# Side chains at the interface of a minibinder and a BFN domain protein

The target, a BFN domain-containing protein from Loigolactobacillus: MKQIAGTIMLFDDNGEPNFLVTEKADRYHLLLTTQEAHKTPLASILGMLKWQLGVDVTMLRLSELSNVIIRGNDVSLFVFKWGTLTPQQLADNIEKLRQAGYTFERPKKLRGLLAEIDMSGVPHFD

The starting design, a 66-residue minibinder: MSLYYRYQVIKRDDDGESALQAFRREEDARAFARELARDFIEAGWDPDGITYRDPDGNTHSFDYEN

Computed backbone of the complex, before any changes:
């Protein structure tokens, strides 16, 4: 069963990327789901964003797709970014996500999470 | 499996080019790219930046509506 991870990248006023995460048991986590039957990995993670987090996915763009290893598991990692939004639209989305338990955090707060993501391995194809 | 003989599915936009997935066979890359384009359309996104590149570096077009 292929694991699917996702995040949204949001640049702050200093030009630094912040990433959408949730905190559970004092640890940060990416969006995590599995591939639904008869759906692609992208459709599965967008479904989570839409139906569980209430995100209007037309407001997102795909920035990056990577195959990574997290705790020994092969994971498809989707990095999204916001499309063109008014300041009010962006603020509304951030608040909606916060109410769902998701916040945008800077990489230095995410060192533990980022250390678990192995991007240096040989790609797994077939 | 050697990476030298891979077909790469590419996404190109204003921020540049990203290689999203690689396949040994052209039909697999084309199928992935076609499926990705359909996912983009369903999400309300522009599919036009999706292509695939053969091992020689040539970019190939495809019809994502069939």
């Amino acid at each position: 069963m292929k694991q699917i991870a996702g995040t949204i990248m949001l640049f702050d006023d200093n030009g630094e990327p912040n990433f959408l995460v949730t905190e559970k048991a004092d640890r940060y986590h990416l969006l995590l789901t599995t591939q639904e039957a008869h759906k692609t990995p992208l459709a599965s993670i967008l479904g989570m964003l839409k139906w569980q987090l209430g995100v209007d996915v037309t407001m997102l763009r795909l920035s990056e797709l990577s195959n990574v290893i997290i705790r020994g598991n092969d994971v498809s990692l989707f990095v999204f970014k916001w499309g063109t939004l008014t300041p009010q639209q962006l603020a509304d989305n951030i608040e909606k996500l916060r109410q769902a338990g998701y916040t945008f955090e800077r990489p230095k707060k995410l060192r533990g999470l980022l250390a678990e993501i192995d991007m240096s391995g040989v790609p797994h194809f077939d | 499996m050697s990476l030298y003989y891979r077909y790469q599915v590419i996404k190109r936009d204003d921020d540049g080019e990203s290689a999203l997935q690689a396949f040994r066979r052209e039909e697999d890359a084309r199928a992935f790219a076609r499926e990705l384009a359909r996912d983009f359309i369903e999400a309300g996104w522009d599919p036009d930046g999706i292509t695939y590149r053969d091992p020689d570096g040539n970019t190939h077009s495809f019809d994502y509506e069939n």

The site on the target combined helix residues such as L42 and L46 with a strand running from L60 toward N67. Its leucines, F80 and F125 offered nonpolar surface, while T40, R61, E64, N67 and K81 offered polar or charged groups. The binder met it with two strands, a helix and several loops.

All structures were computed, and each change was judged by how a structure prediction model scored the interface, with nothing measured. Every step applied one or more swaps to the working design, the best sequence up to that point, and was compared with it.

## The helix and the binder's periphery

Step 1 was F32K, and its predicted effect was roughly neutral. In the binder's helix, F32 had only grazed target L65, and the lysine found no lasting partner. Elsewhere, binder K11 came to rest on target L62, while binder Q21 lost its hydrogen bond to target N67 and binder W45 lost contact with target R61. The ring seemed dispensable, but the working design stayed as it was.

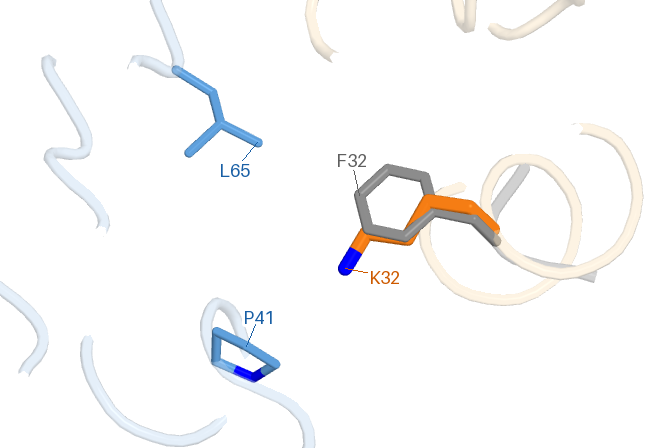
F32K beside target P41 and L65, with the old side chain gray, the new one orange and target residues blue. Throughout, dashed lines are the polar contacts of just the one model drawn; the text follows the consensus of the predictions, so the two can differ.

Step 2, H60F, left the score about level and was not kept. Neither histidine nor phenylalanine at this position in the binder's fourth strand made steady contact with the target, so the more hydrophobic ring had no obvious way to contribute.

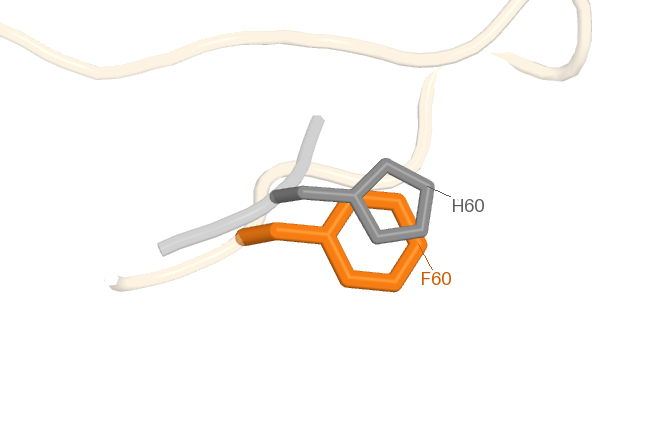
H60F, with no target residue near enough to be drawn.

In step 3, L36K was predicted to weaken binding greatly, and it was dropped. Binder L36, one helical turn from F32, had only brushed target L42, yet with lysine the model could not place the binder confidently. A charge may be costly to bury beside that leucine, or it may have disturbed the binder's own packing.

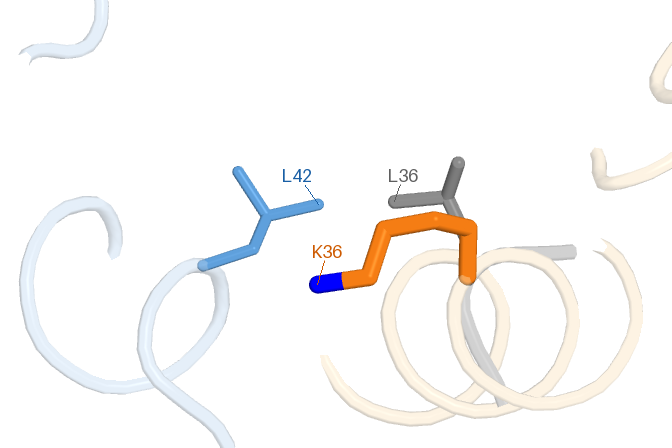
L36K next to target L42.

## The loops, second strand and helix end

Step 4 combined L3Q, R6Q and D13N, and the result was far inferior by the score. All three sat in binder loops. L3 had lightly touched target F125, R6 had lain against that same ring, and D13 had formed a salt bridge with target R61. The swaps removed a nonpolar side chain and two charges, and no reliable binding arrangement remained. The set was discarded, with no way to assign the loss to one member.

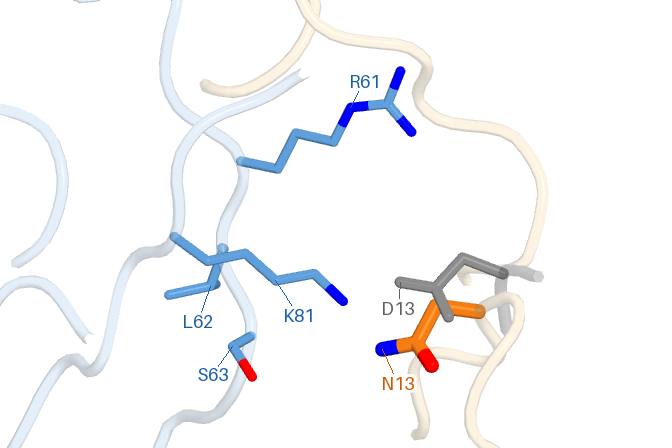
D13N with target R61, L62, S63 and K81.

Step 5 brought L20F, Q21N and A22G together, with a strongly negative predicted effect. These consecutive residues in the binder's second strand had contacted target L65, N67 and F125, respectively. The variant had no trustworthy placement and was set aside. A bulkier ring, a shorter amide or a glycine that loosened the strand could each have contributed.

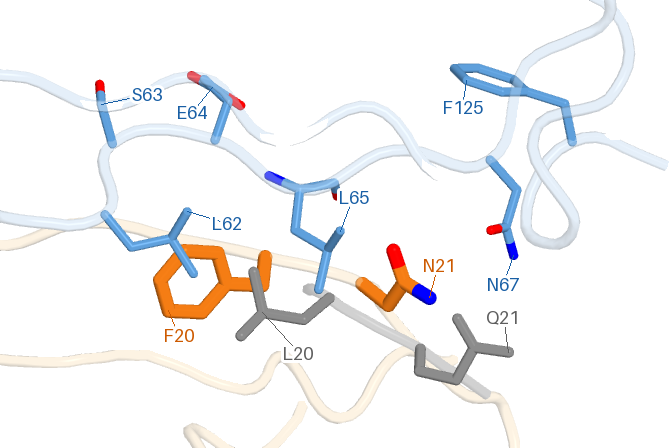
L20F and Q21N among target L62, S63, E64, L65, N67 and F125.

F40H, in step 6, was predicted to weaken binding and was not adopted. From the binder's helix, F40 had pressed against target L42 and L62, whereas histidine left the binder's position uncertain. Histidine is also aromatic, but it is smaller and carries nitrogens that need hydrogen-bond partners, which leucine side chains cannot supply.

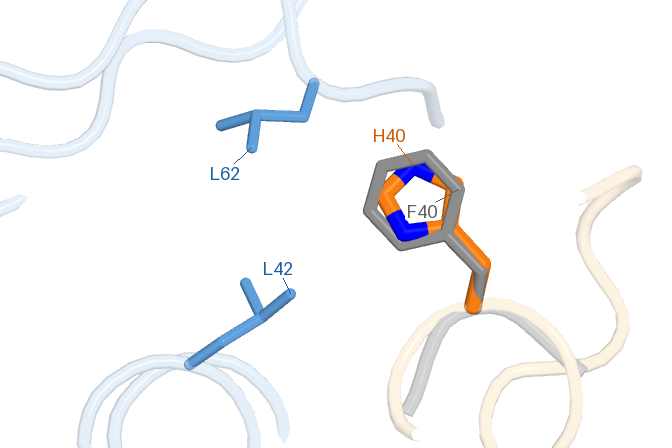
F40H with target L42 and L62.

The swap in step 7 was L20H, which proved inferior by the score. Binder L20 had packed against target L65, but histidine only skimmed it, and the binder shifted. Binder Y5, F32 and W45 picked up contacts with target P123, L65 and L42, respectively, while binder K11 lost its hydrogen bond to the backbone of target L62. The new contacts apparently did not make up for the old fit, and leucine stayed.

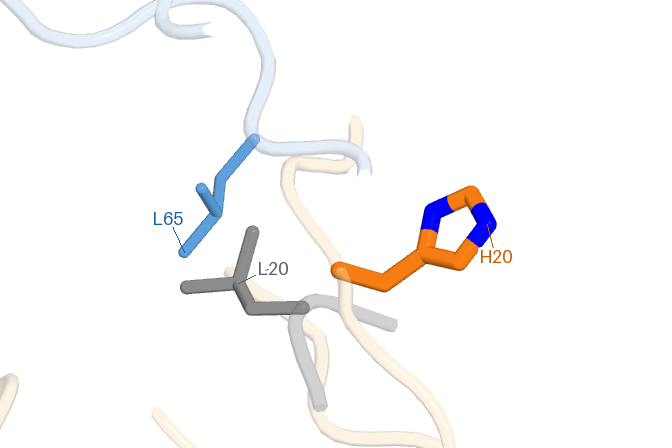
L20H beside target L65.

Step 8 introduced D13W, with little predicted effect either way. The binder's salt bridge from D13 to target R61 gave way to tryptophan packing on target R61 and L62, and the binder moved. Its D14 took over the pairing with R61, and its D15 and S18 found hydrogen bonds to the target backbone. Meanwhile, binder K11, D15 and L20 lost their respective contacts with target L62, K81 and L65. Gains and losses seemed to cancel, and D13 was retained.

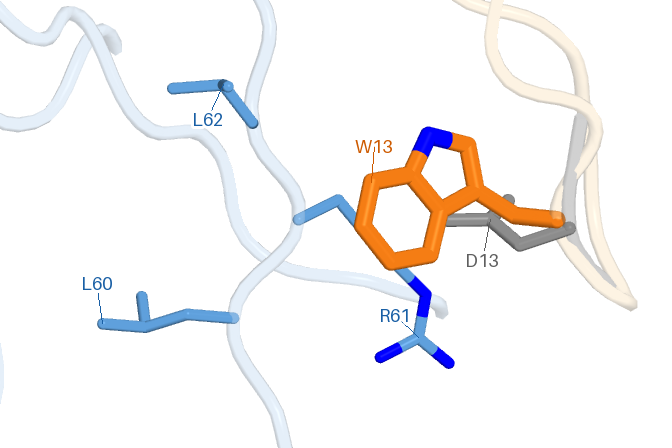
D13W near target L60, R61 and L62, with the old binder overlaid on the new pose.

In step 9, Q21M scored about the same as the working design and was left out. Binder Q21 had hydrogen-bonded to target N67, while methionine leaned on target L65. Here a nonpolar contact appeared able to stand in for a polar one.

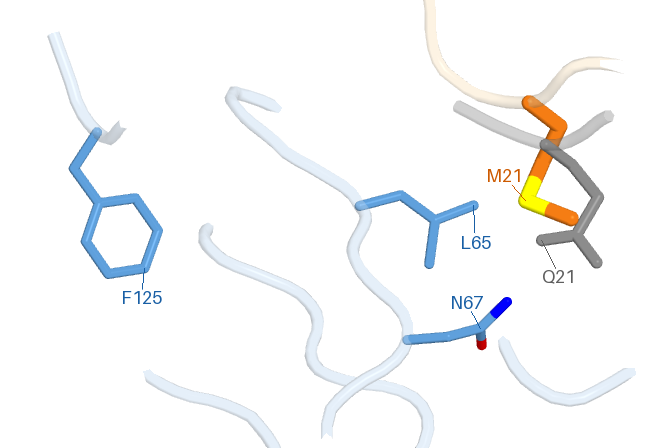
Q21M with target L65, N67 and F125.

## Around the target's L42, L62 and L65

Step 10, L36M, was predicted to strengthen binding and became the working design. Where leucine had brushed target L42, methionine lightly touched both L42 and L65, and binder K11 gained packing on target L62. Such modest changes explain the gain only in part. Methionine is long and flexible like lysine but uncharged, so steps 3 and 10 together suggested that this position suited reach without charge.

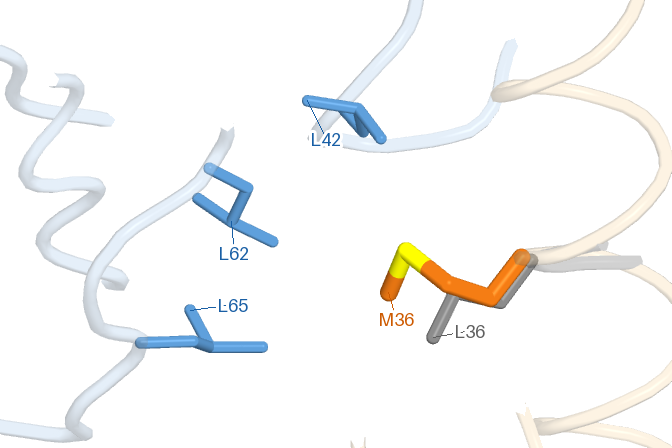
L36M among target L42, L62 and L65.

Step 11 repeated L20H, now alongside M36, and the predicted effect was negative. This time histidine packed on target L62 and E64 and hydrogen-bonded to the backbone of target L65. The binder shifted, and its Q21 added contacts with target L65 and N67. However, binder K11 lost both its links to target L62, and binder D15 lost its salt bridge to target K81. In both tests histidine displaced the binder and broke the K11 hydrogen bond, which may have mattered more than its own contacts. Leucine stayed.

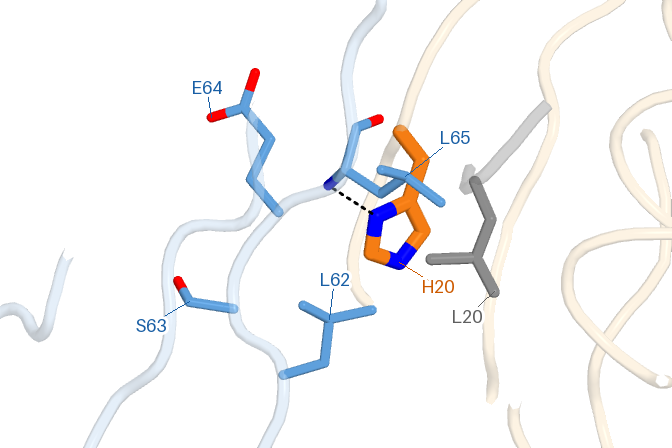
L20H with target L62, S63, E64 and L65.

With F40N in step 12, the design was far inferior by the score, and the swap was rejected. Asparagine replaced the binder ring that had spanned target L42 and L62, and the model found no convincing placement. Histidine had cost plainly and this smaller amide cost heavily, consistent with a need for nonpolar bulk between the two leucines.

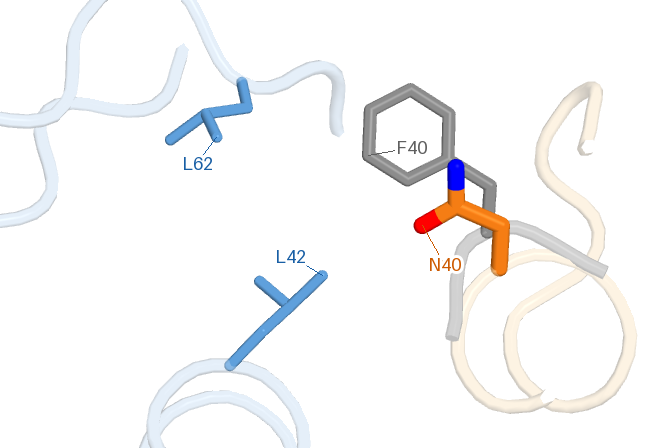
F40N beside target L42 and L62.

Step 13 was K11L, superior by the score and carried forward. In the binder's first strand, lysine had both packed on target L62 and hydrogen-bonded to its backbone. Leucine kept only the packing. The likely explanation was that a hydrophobic side chain beside L62, with no charge to draw out of water, was worth more than the hydrogen bond.

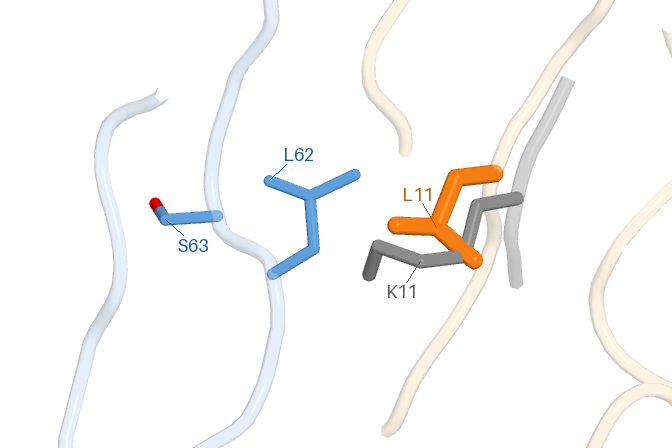
K11L next to target L62 and S63.

Step 14 joined S2Q, Q8H and L11A, a set predicted to weaken binding sharply and not kept. Binder positions 2 and 8 had no steady target contact before or after. Alanine at 11 no longer reached target L62, although binder S18 gained a hydrogen bond to the backbone of target S63. The lost packing was the most visible suspect, but the other two swaps could not be cleared.

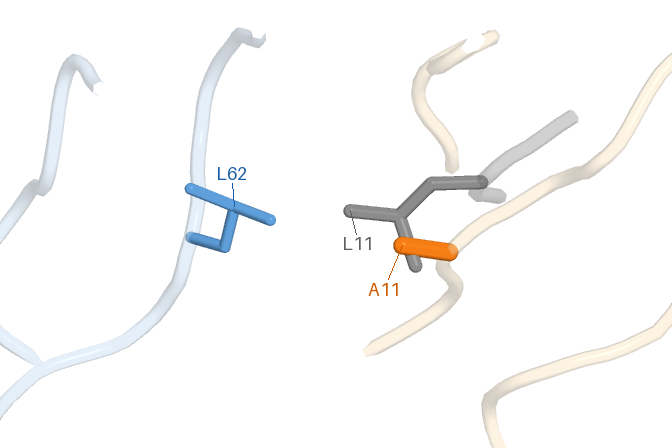
L11A beside target L62.

## Along the target's strand

Step 15 made Y7F, S18R and F62S in the binder. The predicted effect was positive, and all three entered the working design. Binder positions 7 and 62 had no lasting target contact in either form. In the second strand, binder S18 had grazed target S63 and E64, whereas arginine hydrogen-bonded to the backbone of target L62 and S63, despite lying near the like-charged target K81. Binder M36 also settled more firmly on target L42. This step alone could not apportion the credit.

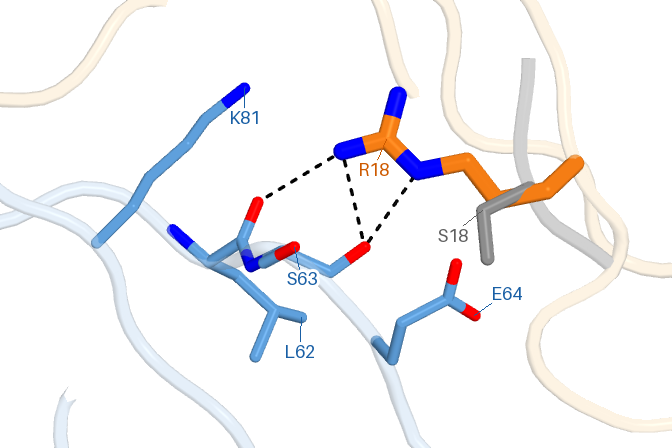
S18R with target L62, S63, E64 and K81.

Step 16 applied the reversal R18S, and predicted binding hardly changed. Serine gave up the backbone hydrogen bonds and returned to light contact with target S63 and E64. Arginine was therefore unlikely to account for the previous gain, perhaps because repulsion from target K81 offset its bonds. That pointed toward binder F7, S62 or both, through an effect that direct contacts did not explain. R18 remained in the working design.

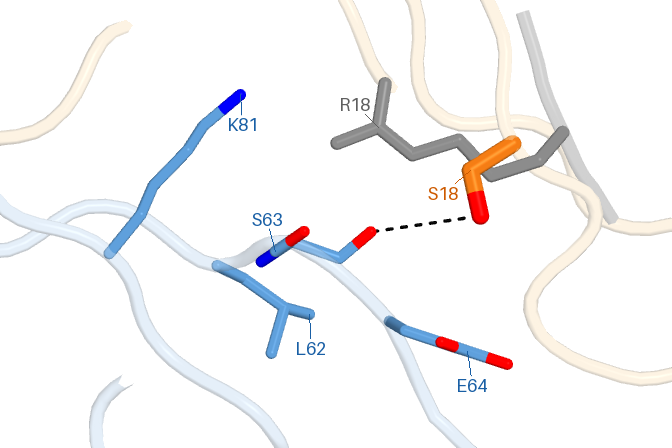
R18S with target L62, S63, E64 and K81.

Q21R, in step 17, came out about even by the score and was not taken up. The binder's hydrogen bond to target N67 was replaced by packing on target L65 and a hydrogen bond to target S76. Arginine also brought its positive charge close to target K2, which may have offset any benefit.

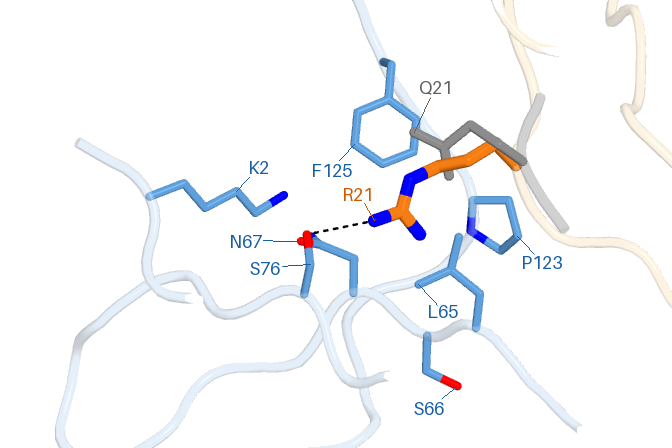
Q21R among target K2, L65, S66, N67, S76, P123 and F125.

Step 18 returned to Q21M on the updated working design, with an essentially neutral predicted effect. Methionine now lay against target N67 in place of hydrogen-bonding to it. Glutamine stayed, though this position appeared to accommodate long side chains of quite different chemistry.

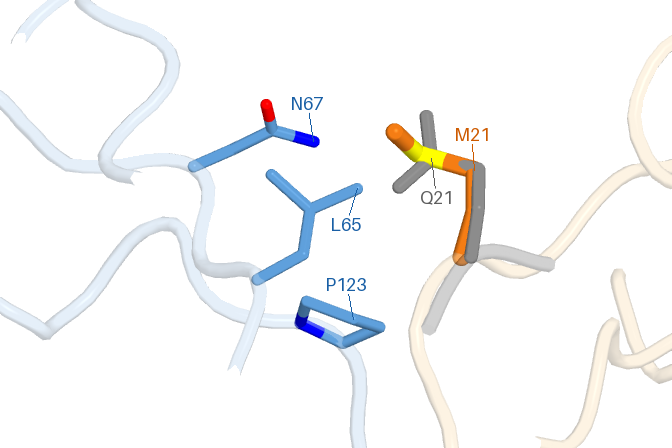
Q21M with target L65, N67 and P123.

## The loop after the helix

In step 19, W45Q had a large negative predicted effect and was discarded. Binder W45 had nestled against target L46, L60, R61, L62 and F80, with hydrogen bonds to the backbone of target V57 and L60. Glutamine preserved those hydrogen bonds but lost all the packing, suggesting that much of tryptophan's value lay in its broad ring filling this largely hydrophobic pocket.

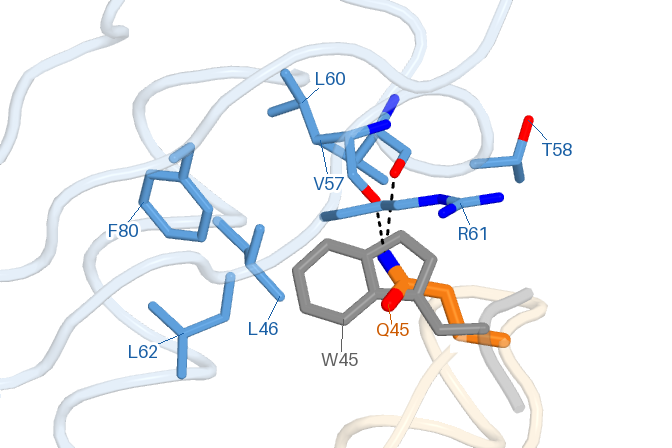
W45Q surrounded by target L46, V57, T58, L60, R61, L62 and F80.

## The resulting interface

The best design overall was the one from step 15: MSLYYRFQVILRDDDGERALQAFRREEDARAFAREMARDFIEAGWDPDGITYRDPDGNTHSSDYEN

It carried Y7F, K11L, S18R, L36M and F62S. It was far superior to the start by the score, and its interface was predicted with confidence.

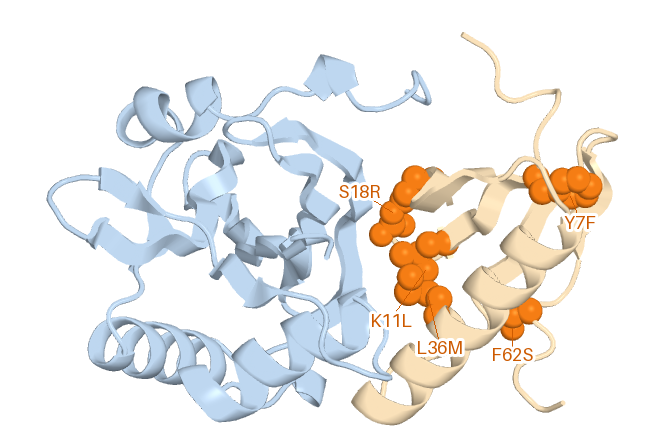
The whole final complex, with the target pale blue, the binder pale orange and side chains that differ from the start as orange spheres.

## What this target wants from a binder

The predictions favored hydrophobic cover for the target's leucines. On the binder, that meant tryptophan at 45 in the pocket lined by target L46, L60, L62 and F80, and phenylalanine at 40 across target L42 and L62. It also meant methionine at 36 against target L42, leucine at 11 against target L62, and leucine at 20 against target L62 and L65.

The surrounding contacts looked less decisive where they were tested singly. Binder D13 and D15 ended up paired with target K81, but position 13 had tolerated tryptophan. Position 18 accepted serine or arginine, and position 21 accepted glutamine, methionine or arginine. Binder E35 and D39 lay against target T40, with D39 also touching target L42, but neither was varied. Binder F7 and S62 belonged to a favorable set without being tested separately.

What the predictions disfavored was polarity or charge in the binder's hydrophobic patch: lysine at 36, histidine at 20, histidine or asparagine at 40, and glutamine at 45. Shrinking position 11 to alanine was also suspect, though it was tried only with other swaps. At positions 11, 20 and 45, a hydrogen bond to the target's backbone was no substitute in the models for a well-fitted hydrophobic side chain.